Q: How can a nanobody grip a surface where oily side chains, which favor burial, lie among polar groups that need water or a hydrogen-bond partner? The target is a ribosomal-protein-serine acetyltransferase from Bacillales, possibly just one domain.

Target sequence: MSENAQGNGIITKCIQSLTRYLFDEMKLNRIEIQCAAGNTKSIKVPERLGFTAEGIKKDGQWLHDHYEDIVIYSLLEKDWRKMFGNL

Starting nanobody: QVQLQESGGGLVQAGGSLRLSCAASGSLFRLLDVGWYRQAPGKEREQVAGISSSGTPNYADSVKGRFTISRDNDTVYLQMNSLKPEDTAVYYCAADFYFGDLGHLQLIYWGQGTQVTVSS

Here is the predicted structure of the unmutated complex.
């Protein structure tokens, strides 16, 4: 059993930290998160962090024995900075 | 100011070779999985090769045996040999972090792209 059973909370914090690094240190303008369309817990993470769903990649990922649709989320540096600031 | 920077594209005759580079600075780049993708006019973007942070490569069947992906700390390379006109596309470098505890989240950055044109 995992000591950190709060998986979405921990994953959200990890992605927040990684996003700050990508925007502040690597100076990226735009980042994307791709999630399987059927994973309803995972799609809440980009939504919570202010990402915008831009589309669906039909049959976008092969998983062992079938293809899955992929939702594409994006976030621009300027929008991220407005929401979370320079704290 | 550091971004992912693709380079090495150009015009080449069929049968020729090109070497693409994807460079970035930053302490985390060596920890990211990196892929080369391409998009031809009127087609969807497809992955042609990837390399894990530990250096393990993978290839699409359409390029296996002709393309070789490799990396050092700051740069990922795509050596493209025996080029064919159907390899004509804009090539993109993307880095991602696969966070597998929930199994399905990848954080992907897309580069600017570099044009490869293979004439017959």
């Amino acid at each position: 059993m995992s000591e950190n059973a709060q998986g979405n909370g921990i994953i959200t914090k990890c992605i927040q930290s990684l996003t700050r690094y990508l925007f502040d240190e690597m100076k990226l303008n735009r980042i994307e998160i791709q999630c399987a369309a059927g994973n309803t817990k995972s799609i809440k993470v980009p939504e919570r962090l202010g990402f915008t769903a831009e589309g669906i990649k039909k049959d976008g990922q092969w998983l062992h024995d079938h293809y899955e649709d992929i939702v594409i989320y994006s976030l621009l540096e300027k929008d991220w900075r407005k929401m979370f600031g320079n704290l | 100011q550091v971004q992912l920077q693709e380079s090495g594209g150009g015009l080449v005759q069929a049968g020729g070779s090109l070497r693409l580079s994807c460079a970035a600075s930053g302490s985390l780049f060596r920890l990211l999985d990196v892929g080369w993708y391409r998009q031809a006019p009127g087609k969807e973007r497809e992955q042609v090769a990837g390399i894990s942070s530990s250096g393990t490569p993978n290839y699409a069947d359409s390029v296996k045996g002709r393309f070789t992906i490799s990396r050092d700390n700051d740069t990922v390379y795509l050596q493209m040999n025996s080029l064919k006109p159907e390899d004509t596309a804009v090539y993109y470098c993307a880095a991602d972090f696969y966070f597998g505890d929930l199994g399905h989240l990848q954080l992907i950055y897309w580069g600017q792209g570099t044009q490869v044109t293979v004439s017959s």

A: It has to cover the oily groups without stranding the polar ones. Every structure and outcome here is computed, and none is measured. Numbering is sequential along each chain, rather than by an antibody scheme. All mutations are in the binder, and each mutant is compared with the reference, the best design so far. The first reference is the starting nanobody, which has no reliable modelled pose.

Q: Are L28V, F99W, L105F and I108F tolerated without loss of affinity?

A: No, predicted affinity drops. These CDR1 and CDR3 residues all stay hydrophobic, but neither design docks convincingly, so contacts offer no explanation.

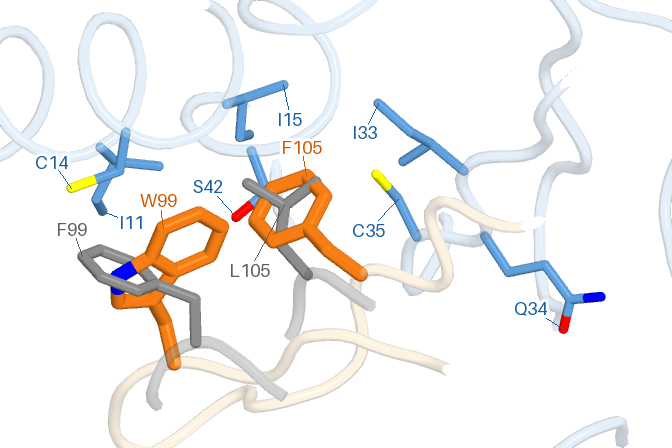
Binder L105F and F99W near target I11, I15 and I33, with old side chains gray, new ones orange and target residues blue. Each close-up shows one of several predicted models, with close polar atoms joined by dashes; a bond that most other predictions lack is treated as absent in the text.

Q: How do S27G, L28E and L102I alter recognition of the target?

A: Predicted recognition worsens. CDR1 loses a hydroxyl and gains a charge, while CDR3 shifts a branch point. The pose remains uncertain, as does the cause.

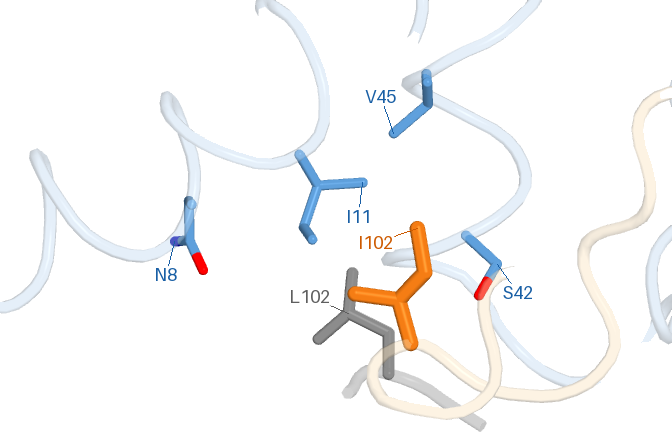
Binder L102I near target N8, I11, S42 and V45.

Q: Which direction does binding move with L28Q, D101E, L107I and I108V?

A: Downward, in the prediction. CDR1 becomes more polar and the CDR3 mutations are conservative, but there is still no dependable pose to interpret.

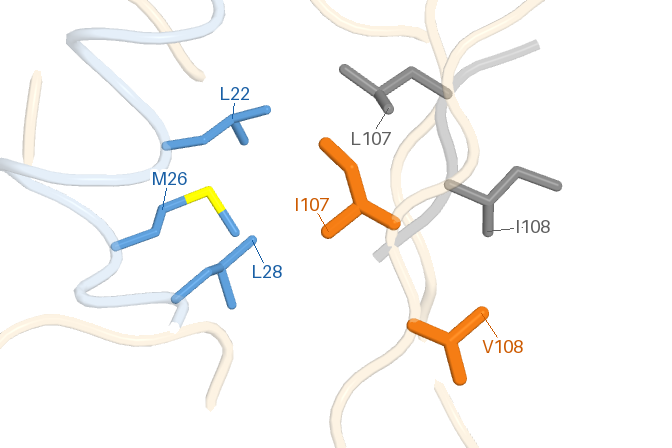
Binder L107I and I108V near target L22, M26 and L28, with the old binder laid onto the new pose.

Q: Is Y109L tolerated?

A: Yes, and predicted affinity even improves greatly. A credible pose appears, with this CDR3 leucine against target L22, L28 and I31. That oily patch plausibly suits leucine, though the contacts do not show why tyrosine fares worse here. This mutant becomes the reference.

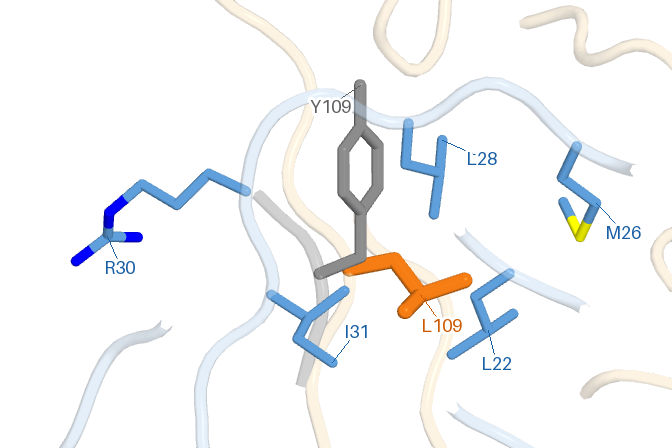
Binder Y109L near target L22, L28 and I31.

Q: What do F97G, L102W, G103R and L105T do to recognition?

A: Modelled recognition worsens sharply, and the pose dissolves. In the reference, binder F97 rests on target L18 and L22, L102 on I11, and L105 among I15, I33, C35, S42 and V45. Glycine and threonine probably remove needed hydrophobic bulk, though the larger residues at 102 and 103 could also interfere.

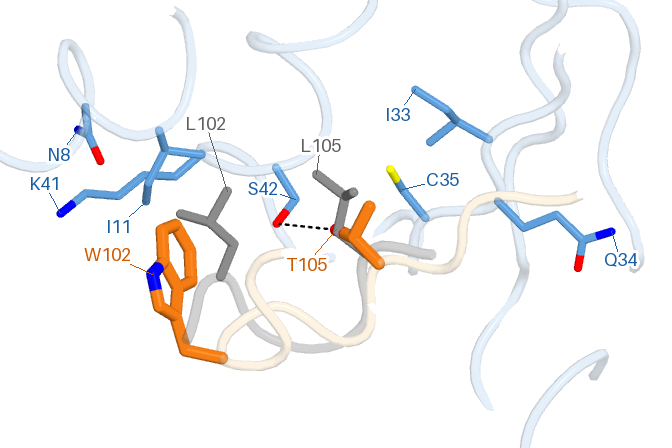
Binder L105T and L102W near target I11, I33, C35 and S42.

Q: Where does binding go with F97L, F99E, G103Y and L105F?

A: Steeply downward in the model, with no trustworthy pose left. Binder F99 normally lies against target I11 and I15, where a glutamate would be costly to bury. That is one possible cause among four simultaneous CDR3 mutations.

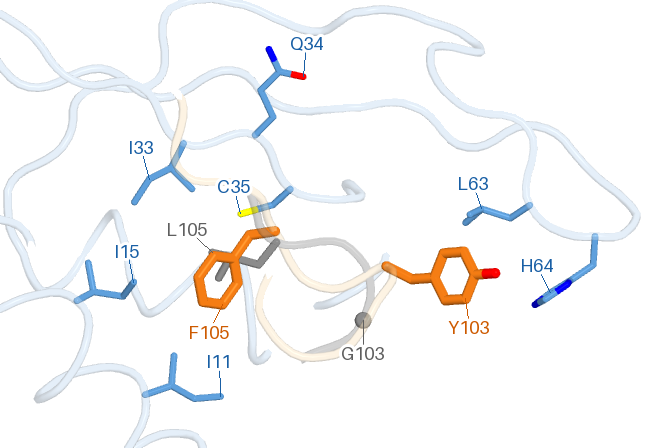
Binder L105F and G103Y near target I15, I33, C35 and L63.

Q: Does affinity withstand G26F, S27G, F29L and D101L?

A: No, predicted affinity falls heavily. The new F26 reaches target M26 and L101 reaches target I11. However, CDR1 gives up the hydrogen bonds from S27 to target Y21, the packing of binder L28 on Y21, and that of F29 on target M26. These losses may outweigh the gains.

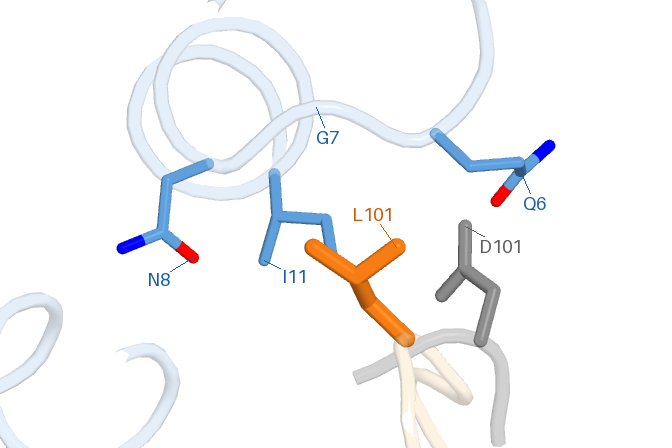
Binder D101L near target N8 and I11.

Q: How do D101Q and L109H affect recognition?

A: It is predicted to worsen greatly, and the pose becomes unreliable. Binder D101 only grazes target I11, whereas L109 covers target L22, L28 and I31. A polar histidine on that patch is the likelier culprit, although it is not tested alone.

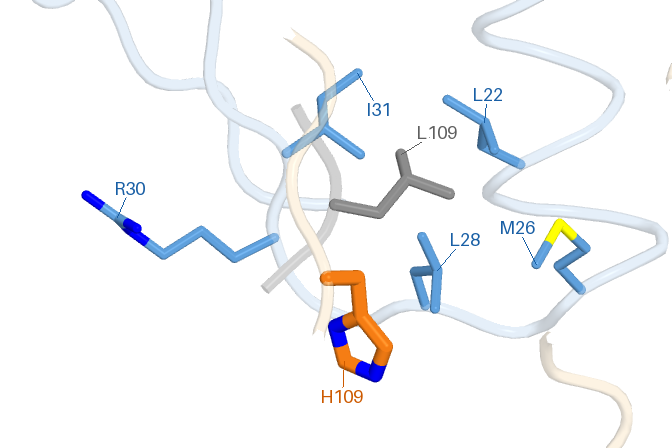
Binder L109H near target L22, L28 and I31.

Q: Which way does binding move with L32A, H104Y and L109Y?

A: Upward, as computed. Binder Y104 keeps the histidine's backbone hydrogen bond to target A36, adds packing on Q34, C35, Q61, L63 and I70, and hydrogen-bonds to Q61. The restored Y109 lies on target L22, M26 and L28, so tyrosine can fit there. Binder position 32 makes no lasting contact either way. The broader ring at 104 may explain the gain, and all three mutations carry forward.

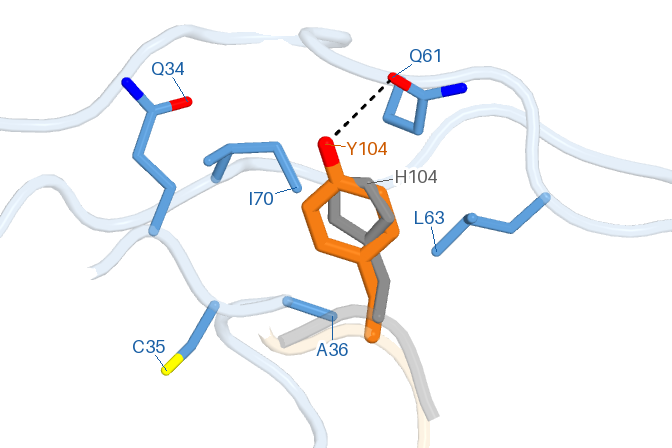
Binder H104Y near target C35, A36, Q61, L63 and I70.

Q: Are L28Y and I108R tolerated?

A: Yes, with predicted affinity about unchanged. Binder Y28 retains target L18 and Y21 but loses L22. R108 loses packing on target Q34 yet keeps the backbone hydrogen bond to E32, which needs no particular side chain. The reference stays.

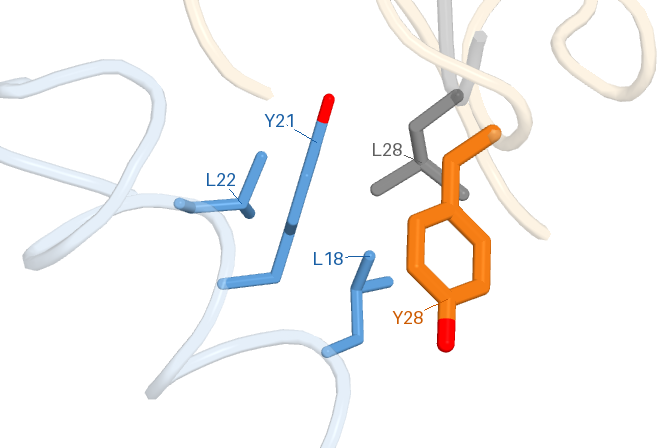
Binder L28Y near target L18, Y21 and L22.

Q: How does recognition change with L28I and L105F?

A: It improves in the prediction. Binder F105 keeps the leucine's contacts with target I15, I33, C35, S42 and V45 and extends to P46. Binder I28 holds target L18 and Y21 while letting go of L22. The ring may fill its hydrophobic pocket more fully, but the pair shares the credit, and L105F also appears in two earlier, poorer mutants. Both mutations enter the reference.

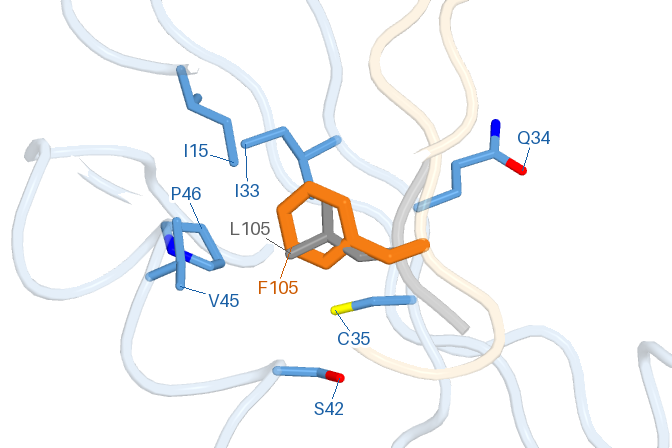
Binder L105F near target I15, I33, V45 and P46.

Q: Which direction does binding take with S54R, Y98R and D101E?

A: Far downward, according to the model. None of these positions holds the target steadily before or after. Yet binder L102 loses its packing on target I11 and its backbone hydrogen bonds to N39 and S42, suggesting an indirect disturbance of CDR3.

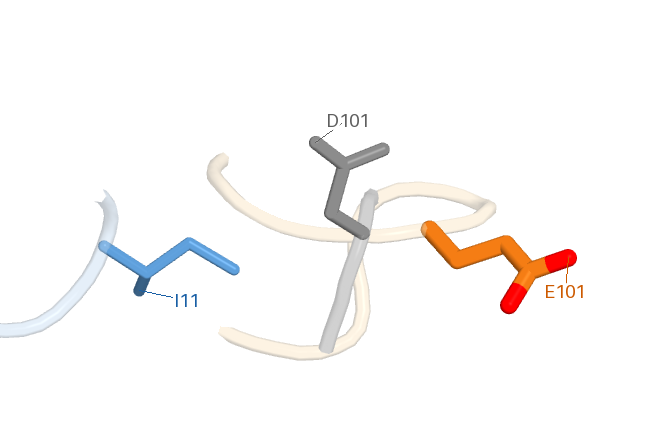
Binder D101E near target I11.

Q: Is Y104R tolerated without loss of affinity?

A: No, computed affinity declines. Arginine keeps the backbone bond to target A36 and hydrogen-bonds to Q61, but abandons C35, L63 and I70. This lone mutation suggests that the ring's packing is worth more than a polar contact.

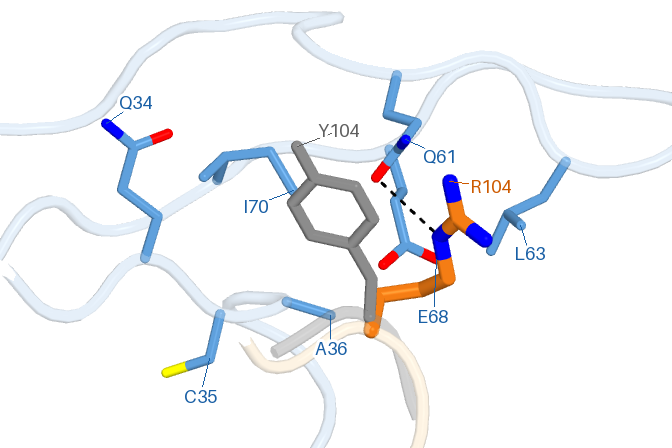
Binder Y104R near target C35, Q61, L63 and I70.

Q: How do F97L, Y104H and L107Q alter recognition?

A: Predicted recognition is much worse, with no convincing pose. The mutations shrink the side chain on target L18, remove the tyrosine covering C35 and I70, and put an amide where binder L107 meets target L18, I31 and I33. Each could weaken hydrophobic packing.

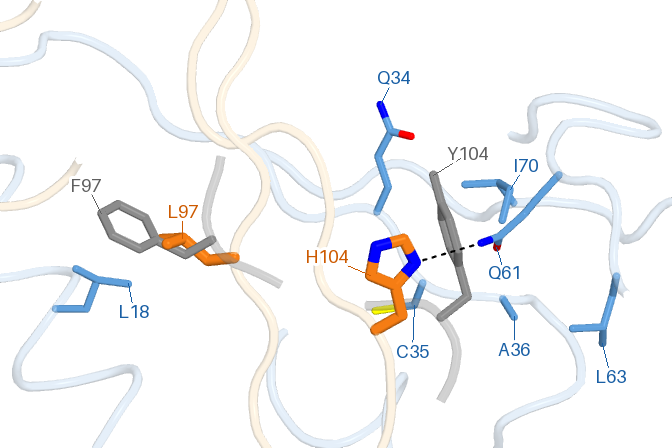
Binder Y104H and F97L near target L18, C35, Q61 and I70.

Q: Where does binding move with S54R, D96A, D101E and Y109W?

A: Upward, in the model, giving a new reference. Binder W109 covers target L22, M26 and L28 as tyrosine does, but with a larger ring. E101 now packs on target I11, and binder Q106 gains a hydrogen bond to target Q34. Binder R54 and A96 make no persistent contact, and no mutation can be credited alone. Since S54R and D101E are accepted here, suspicion for their earlier setback shifts toward Y98R.

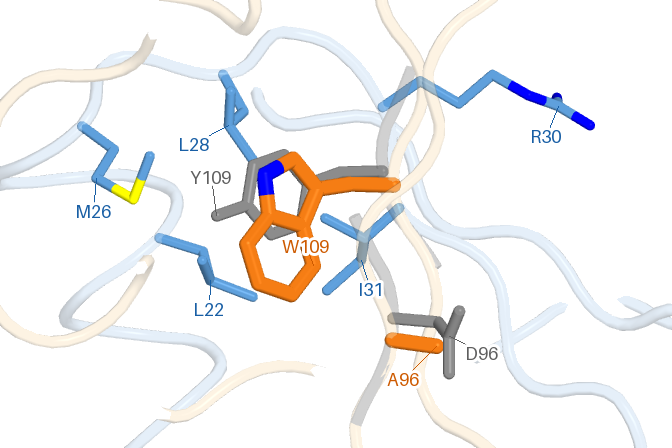
Binder Y109W and D96A near target L22, M26 and L28.

Q: Can the binder take Y104Q and F105W without losing affinity?

A: No, the predicted loss is large. Binder Q104 merely brushes the target, without tyrosine's packing or backbone bond to A36. W105 keeps the phenylalanine's contacts and adds target I11, but binder E101 and L102 lose I11, and L102 loses its bond to target N39. Tryptophan may crowd the loop, though the missing tyrosine could matter as much.

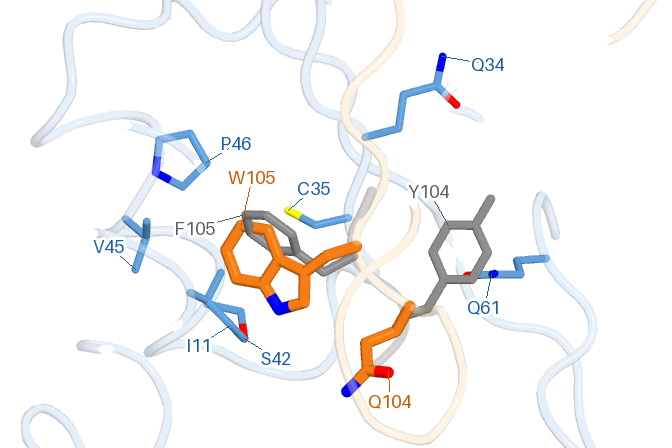
Binder F105W and Y104Q near target I11, C35, V45 and Q61.

Q: Which design is best overall?

A: The one carrying L28I, L32A, S54R, D96A, D101E, H104Y, L105F and Y109W. It has a confident modelled interface and is predicted to bind far better than the start.

Final nanobody: QVQLQESGGGLVQAGGSLRLSCAASGSIFRLADVGWYRQAPGKEREQVAGISSRGTPNYADSVKGRFTISRDNDTVYLQMNSLKPEDTAVYYCAAAFYFGELGYFQLIWWGQGTQVTVSS

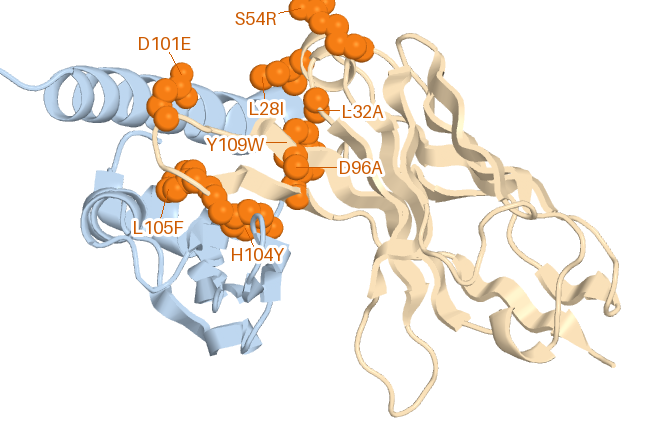
The final complex, with the target pale blue, the binder pale orange and side chains that differ from the start as orange spheres.

Q: What does this target want from a binder?

A: The predictions favor a hydrophobic CDR3 secured by backbone hydrogen bonds. Binder F97, F99 and L107, helped by I28 in CDR1, cover the helical surface around target L18. Position 105 favors phenylalanine between target I15, I33 and V45. Position 104 favors tyrosine against target C35, Q61 and I70, while 109 takes leucine, tyrosine or tryptophan over target L22 and L28. The backbones of binder 104, 106 and 108 pair with target A36, Q34 and E32, and that of 102 bonds to target N39 and S42.

The predictions disfavor arginine at binder 104. More tentatively, since those mutations come in groups, they argue against polar side chains at 99, 105 and 107, histidine at 109, shrinking F97, and anything that pulls L102 off the target.